Biochemist: The target is fatty acid-binding protein 1 from Eumalacostraca: MSIAGKYVLSGNEKYADWLSAVGIPADLAAKLEAAKPSLDVTQSGNDIVIKTTAGDKNFTNTITLGKESQATLPGGIEYTVKLTLSGTTLNGTWDFGGKTGTATVEFTADGVTQTMIYNNIASKRIYSRQ

The starting nanobody, numbered sequentially, is: DVQLVESGGGLVQAGGSLGLSCAASGTSSKYNWWGWYRQAPGKQREMVATSFNEDDPNYADSAKGRFTISRDNAKNTVYLQMNSLKPEDTAVYYCNYAAFDEELWIKKYWGQGTQVTVSS

In silico complex, binder last:
Amino acid sequence: MSIAGKYVLSGNEKYADWLSAVGIPADLAAKLEAAKPSLDVTQSGNDIVIKTTAGDKNFTNTITLGKESQATLPGGIEYTVKLTLSGTTLNGTWDFGGKTGTATVEFTADGVTQTMIYNNIASKRIYSRQ
Amino acid sequence: DVQLVESGGGLVQAGGSLGLSCAASGTSSKYNWWGWYRQAPGKQREMVATSFNEDDPNYADSAKGRFTISRDNAKNTVYLQMNSLKPEDTAVYYCNYAAFDEELWIKKYWGQGTQVTVSS
């Protein structure tokens, strides 16, 4: 099973709570959680290219395995990650404005689940494979 | 259209202090994020301090304990107080302002930069 594919957001768990904990005002966090992005994921060697579409906005992040890479939250908010790939699961850390925690991105035949942990908040973004 | 005006740079001896300011005009955003970045000759631009809210500023390791970011929301102005300056702090300092548009998409704006030179 390849991590390459197209995915659409189908659910969240505690994502607005995580956004608030990392410093996004609670009312803004709730609005940003409502976004329904789709992803187009490809891999070329150690580079995982993620093209994201959300309404009229689109952008691309390149995750270079083992190296600090730029990632993007809803609303176009940039942060960094450092991830390695084991099988079809990315594991590592995120850094947002000096706050840090763990990140896991698990690819399956059904979709992808992004888990972001900060303190006692374990948030998930759940995407269905198209 | 947002415009940023930075000021406060200059020449200072090692151990001295400088205060930088940056005022934004043309903005009506409810959510205002500020940052100070710097770029020394031959180096990449790097974060010095950020203020996403008044209660929880973040600092680069090189700035902790010496630099303080603060803001005046009524004046749409951010400040950077720099104490115990070292020659390694010599750089062009840039103000960064970010706000959200009507579609809740972040837009970032950069100042023109102000030179800080710390002599030994």

Structural biologist: All structures here are modelled, and binding effects are predicted from them rather than measured.

Biochemist: Consider I106M in CDR3. The binder's Ile106 lies against target Gly76 and Ile77 and shares a backbone hydrogen bond with Gly75. Does the swap raise, lower or preserve binding?

Structural biologist: It raises predicted binding, and this design becomes the incumbent. Methionine keeps the same partners, so local contacts don't explain the gain. Shifts elsewhere may contribute: binder Trp33 trades target Ile77 and Phe96 for Pro25 and a hydrogen bond to the Gly23 backbone, while binder Thr50 bonds to the target's Gly97 backbone.

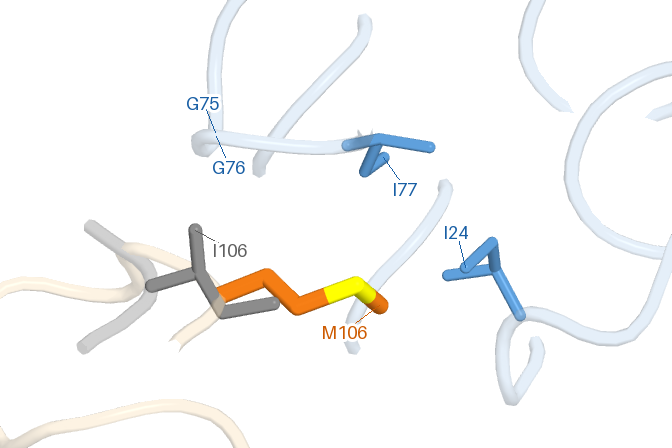
I106M, with the old side chain gray, the new one orange, and target Ile24, Gly75, Gly76 and Ile77 blue. Throughout, dashed lines are the polar contacts of just the one model drawn; the description keeps to bonds found in a majority of the models.

Biochemist: Imagine the incumbent with F52H, N58V, F100Y and K108L. On the target, Phe52 meets Phe96 and Gly97, Asn58 meets Lys99, Phe100 nestles among Ile24, Leu28, Leu32 and Ile77, and Lys108 pairs with Glu78. How would affinity compare?

Structural biologist: Predicted affinity is far lower. Val58 still reaches the target, but His52 only grazes it, Tyr100 retains just Leu28, and Leu108 cannot form the salt bridge. Poorer nonpolar packing and lost charge pairing may share the blame.

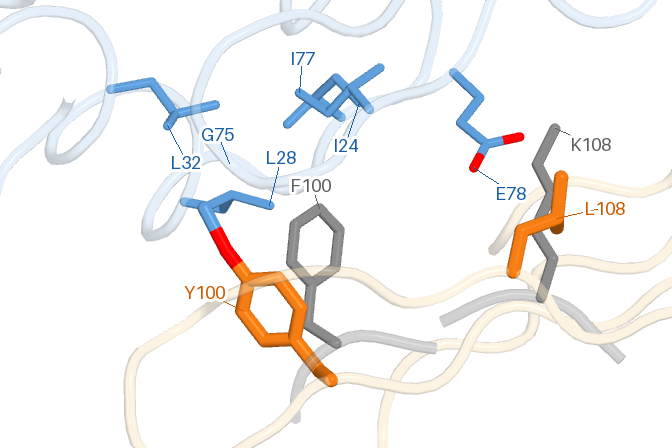
F100Y and K108L beside target Ile24, Leu28, Leu32, Ile77 and Glu78.

Biochemist: How should F100W alone rank, enlarging the binder's ring against that hydrophobic patch?

Structural biologist: Below the incumbent in predicted binding. Tryptophan keeps target Ile24 and Leu28, adding Pro25 and a hydrogen bond to the Gly75 backbone, but loses Leu32 and Ile77. The larger ring probably fits less well, and an extra hydrogen bond need not compensate.

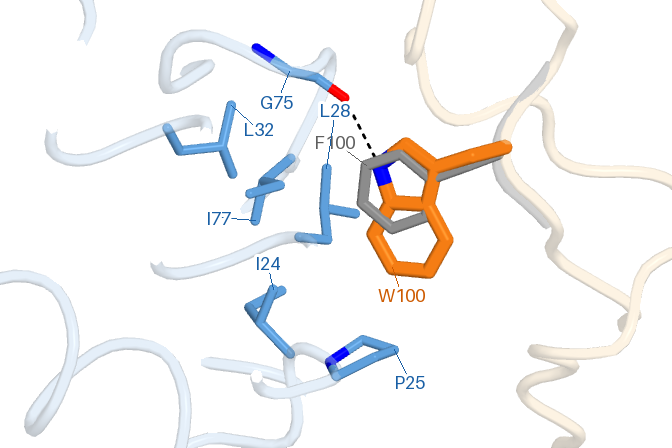
F100W among target Ile24, Pro25, Leu28, Leu32, Gly75 and Ile77.

Biochemist: Binder Leu104 rests on the target's helical Leu28 and Lys31. After L104G, does the nanobody bind more or less avidly?

Structural biologist: Less avidly, the prediction says. Glycine only brushes target Leu28 and Gly75, and binder Phe100 loses target Ile77. Removing the side chain probably sacrifices packing and may loosen CDR3.

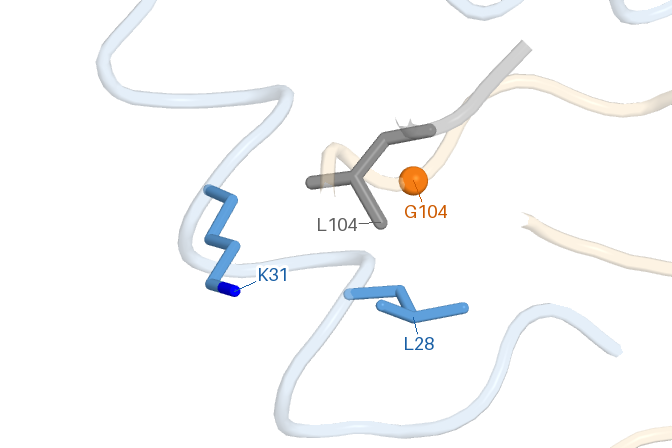
L104G opposite target Leu28 and Lys31.

Biochemist: Consider Y31K, D56S, F100L and E103Q. Binder Tyr31 touches target Pro25 and Leu28 and hydrogen-bonds to Asp27, while Phe100 occupies the hydrophobic patch. Binder Asp56 and Glu103 form salt bridges with target Lys99 and Lys57, respectively. Is binding raised, lowered or preserved?

Structural biologist: Sharply lowered in the prediction, with no reliable placement of the nanobody. Removing aromatic rings and salt bridges together plausibly takes away too much, but I can't separate their effects.

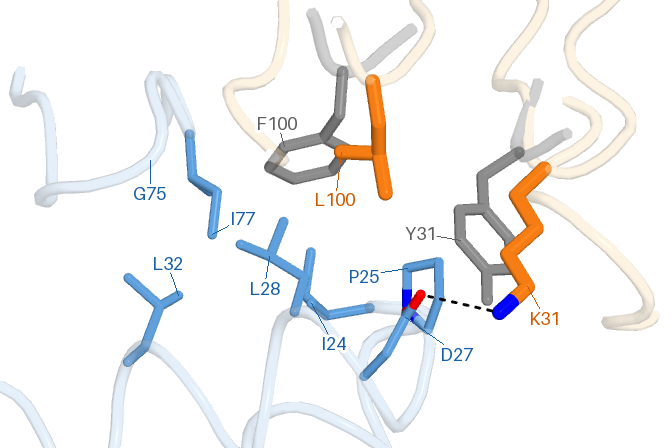
F100L and Y31K with target Ile24, Pro25, Asp27 and Leu28.

Biochemist: Imagine changing only W105H. The binder's Trp105 spreads across target Lys57, Phe59, Pro74, Gly75 and Gly76. How would affinity compare?

Structural biologist: Computed affinity is much lower. Histidine merely skims Lys57, and binder Glu103 loses its salt bridge to that lysine. Glycines leave backbone accessible to a broad, flat ring, and histidine is probably too small and polar to cover this surface.

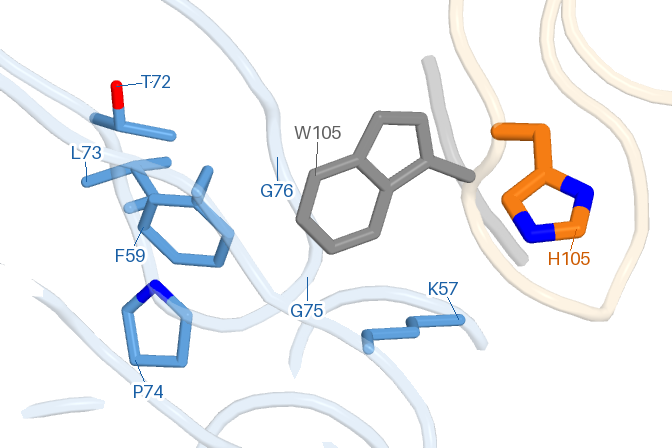
W105H beside target Lys57, Phe59, Pro74, Gly75 and Gly76.

Biochemist: How should a design with Y31N, N53Y, F100H and W105Y rank? Binder Asn53 lightly touches target Gly23 and Pro25. Tyr31 and Phe100 share the target's Leu28, and Trp105 covers the surface around its Gly75.

Structural biologist: Far below the incumbent, as modelled, and its position is too uncertain to assign contacts. Shrinking those aromatic residues probably erodes the interface, though the bulk added at 53 could also matter.

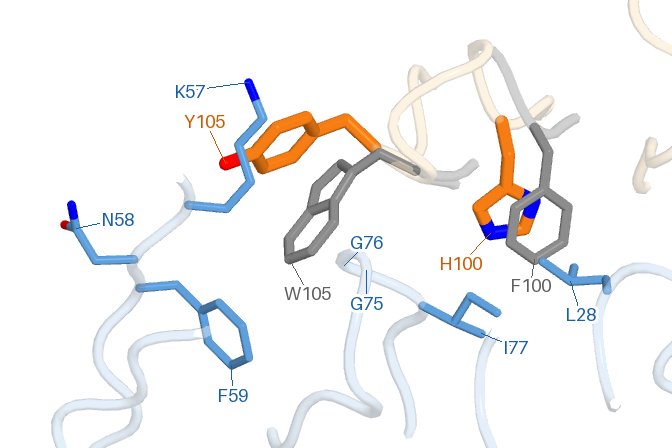
W105Y and F100H with target Leu28, Lys57, Phe59 and Ile77.

Biochemist: Binder Asn58, in CDR2, leans on target Lys99. After N58A, is binding more or less avid?

Structural biologist: Apparently neither; predicted binding is about the same, and the incumbent stays. Alanine touches target Gly98 instead, suggesting that the amide contributes little.

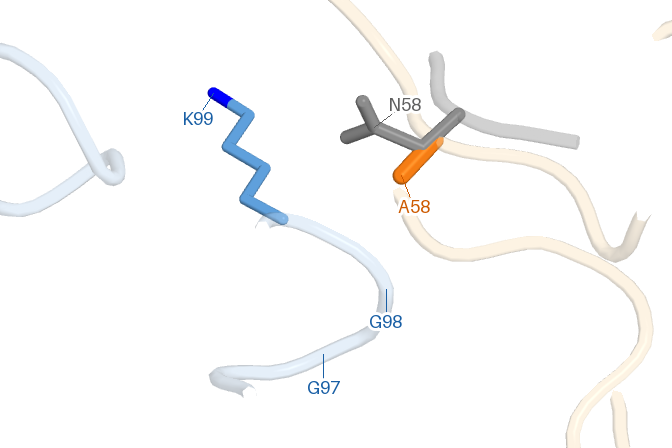
N58A near target Gly97, Gly98 and Lys99.

Biochemist: Consider P57T, A98R, L104G and K108S. Binder Pro57 and Ala98 have no consistent target partners, Leu104 meets target Leu28 and Lys31, and Lys108 bridges to target Glu78. Do these swaps raise, lower or preserve binding?

Structural biologist: They raise predicted binding, and all four enter the incumbent. Arg98 hydrogen-bonds to the target's Glu78 backbone, while binder Phe52 gains target Val22. Thr57 makes no steady contact, and Gly104 and Ser108 make only faint ones. The new contacts may outweigh the losses, but no swap can be credited individually. L104G was unfavorable alone, so it may simply be carried along.

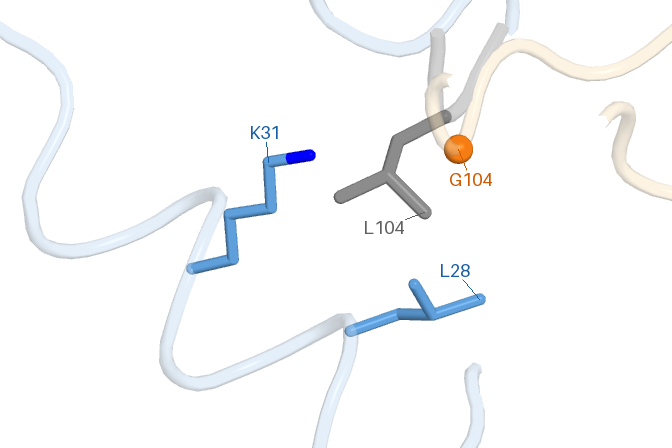
L104G beside target Leu28 and Lys31.

Biochemist: Imagine this incumbent with R98T, F100L, G104S and S108D. Arg98 holds that backbone bond, Phe100 now touches target Ile24 and Leu28, and Gly104 and Ser108 hardly engage. How would affinity compare?

Structural biologist: It is expected to be far lower, and no convincing bound arrangement emerges. Removing arginine while placing aspartate near target Glu78 could be electrostatically unfavorable, on top of losing the Phe100 ring.

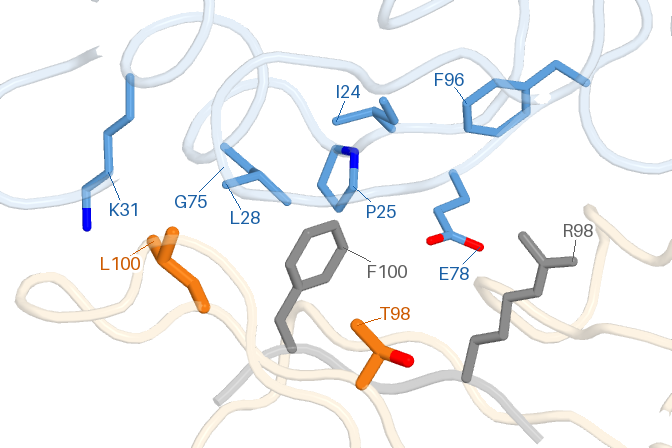
F100L and R98T with target Ile24, Leu28 and Glu78.

Biochemist: Binder Asn58 now touches target Gly98 as well as Lys99. How should N58A rank in this background?

Structural biologist: Level with the incumbent in predicted binding, so it isn't adopted. Alanine keeps Gly98 and gives up Lys99, a contact that again looks dispensable.

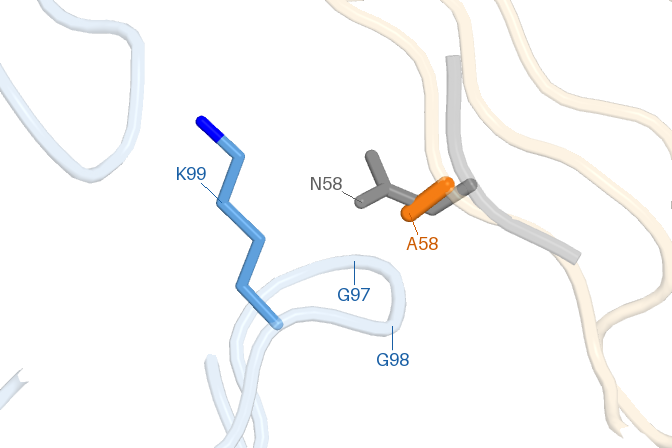
N58A alongside target Gly97, Gly98 and Lys99.

Biochemist: Take Y31I, F52R, D56R and S108K. On the target, Tyr31 bonds to Asp27, Phe52 spans Val22, Gly23, Phe96, Gly97 and Lys99, Asp56 pairs with Lys99, and Ser108 grazes Glu78. Does this design bind more or less avidly?

Structural biologist: Far less avidly, by prediction, and without a trustworthy pose. Arginines near target Lys99 could turn attraction into repulsion, and aromatic packing is probably lost too.

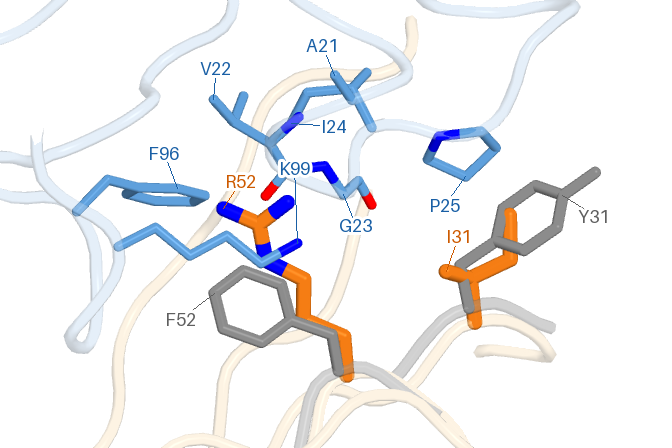
F52R and Y31I, laid onto the earlier design's pose, near target Val22, Gly23, Pro25, Phe96 and Lys99.

Biochemist: Consider F100D alone, replacing the binder's ring against target Ile24 and Leu28. Does binding rise, fall or hold?

Structural biologist: Predicted binding falls. Aspartate finds no lasting partner, and binder Trp105 loses target Phe59 and Gly76. A carboxylate is costly to strip of water and probably suits this greasy patch poorly, even though binder Lys30 gains a salt bridge with target Asp27.

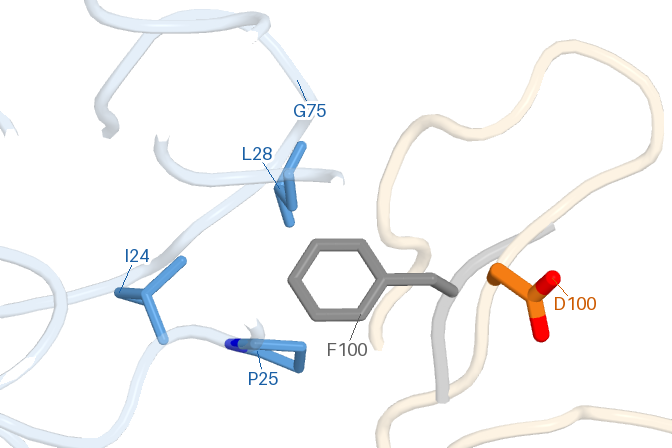
F100D facing target Ile24, Pro25, Leu28 and Gly75.

Biochemist: Imagine N58Y, R98Y, W105S and S108N together. Asn58 touches target Gly98 and Lys99, Arg98 and Ser108 sit by target Glu78, and Trp105 covers target Phe59 and its surroundings. How would affinity compare?

Structural biologist: Modelled affinity is far lower, with no dependable pose to inspect. Losing the tryptophan is a plausible cause, given W105H, but the other swaps may contribute.

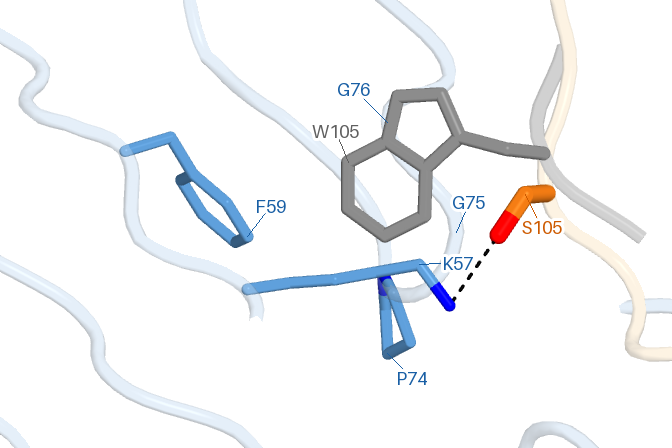
W105S with target Lys57, Phe59, Pro74, Gly75 and Gly76.

Biochemist: Binder Trp33, in CDR1, contacts target Gly23 and Ile24 and hydrogen-bonds to the Gly23 backbone. How should W33Y rank?

Structural biologist: Above the incumbent in predicted binding, so it takes over. Tyrosine keeps both the bond and the packing at Gly23 but drops Ile24. A smaller ring might present its hydrogen-bonding group more comfortably, though the contacts alone don't explain the gain.

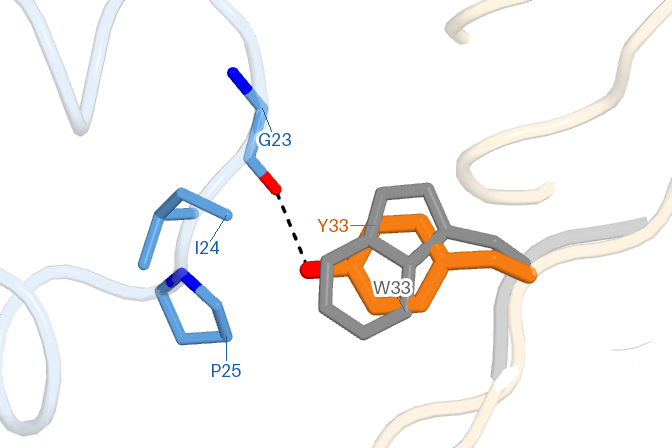
W33Y beside target Gly23, Ile24 and Pro25.

Biochemist: Take Y33V, R98Q, F100D and W105I. Tyr33 and Arg98 bond to the target backbone at Gly23 and Glu78, while Phe100 and Trp105 cover their usual patches. Is binding more or less avid?

Structural biologist: Much less avid, according to the prediction. Gln98 preserves the backbone bond, but Val33 loses its own, Asp100 disengages, and Ile105 scarcely reaches target Lys57 and Gly75. That points toward the combined loss of aromatic side chains.

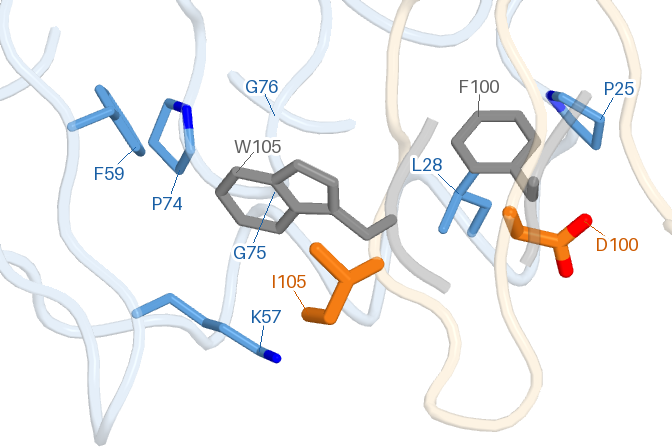
W105I and F100D with target Leu28, Lys57, Phe59 and Gly75.

Biochemist: Consider N58H, where the binder's asparagine lies against target Gly98 and Lys99. Does it raise, lower or preserve binding?

Structural biologist: It roughly preserves predicted binding, and the incumbent stands. Histidine keeps the same neighbors. Together with the alanine results, that suggests a tolerant position.

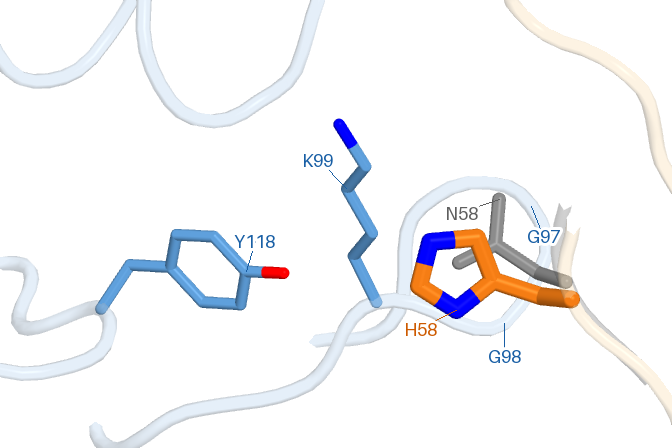
N58H near target Gly97, Gly98, Lys99 and Tyr118.

Biochemist: Imagine Y31R, Y33D, F52M and F100M. The binder's tyrosines bond to target Asp27 and Gly23, Phe52 lies against target Val22 and Phe96, and Phe100 against target Ile24 and Leu28. How would affinity compare?

Structural biologist: Predicted affinity is far lower. Arg31 bonds to the target's Gly23 backbone, but Asp33 and Met100 make only glancing contact, and Met52 keeps just target Lys99. Binder Trp105 also shifts from target Phe59 and Gly76 toward Leu28 and Lys31. Flexible or charged side chains apparently cannot reproduce the rings' collective fit.

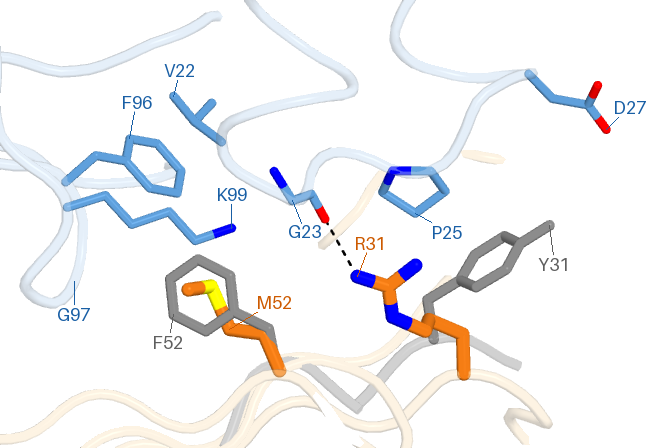
F52M and Y31R with target Val22, Gly23, Pro25, Asp27, Phe96 and Lys99.

Biochemist: Which design comes out best overall?

Structural biologist: The one carrying W33Y, P57T, A98R, L104G, I106M and K108S. It has a confidently modelled interface and is predicted to bind far better than the start.

Its sequence is: DVQLVESGGGLVQAGGSLGLSCAASGTSSKYNYWGWYRQAPGKQREMVATSFNEDDTNYADSAKGRFTISRDNAKNTVYLQMNSLKPEDTAVYYCNYRAFDEEGWMKSYWGQGTQVTVSS

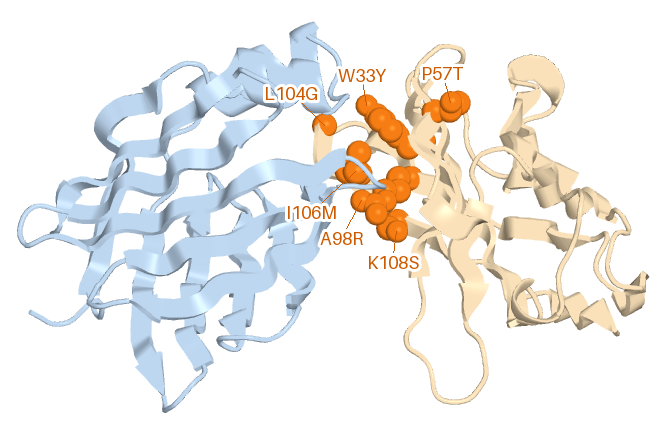
The whole final complex, with the target pale blue, the binder pale orange and side chains that differ from the start as orange spheres.

Biochemist: What does this target want from a binder?

Structural biologist: The predictions favor an aromatic contact surface. The clearest cases are tryptophan at binder position 105, covering target Lys57, Phe59 and Pro74 through Gly76, and phenylalanine at 100, against target Ile24 and Leu28. At 33, they prefer tyrosine to tryptophan for meeting target Gly23. Binder Tyr31 and Phe52 also look worth keeping, although they change only alongside other residues.

Around those rings, the favored design has methionine at 106 against target Gly76 and Ile77, and acidic residues at 56 and 103 facing target Lys99 and Lys57. Binder Thr50, Arg98 and the main chain of Met106 hydrogen-bond to the target backbone. Position 58 accepts alanine or histidine, while glycine at 104 is unfavorable as a lone swap. The predictions argue against shrinking Trp105, enlarging or charging Phe100, and replacing several interface rings at once, and more tentatively against putting positive charge beside the target's Lys99.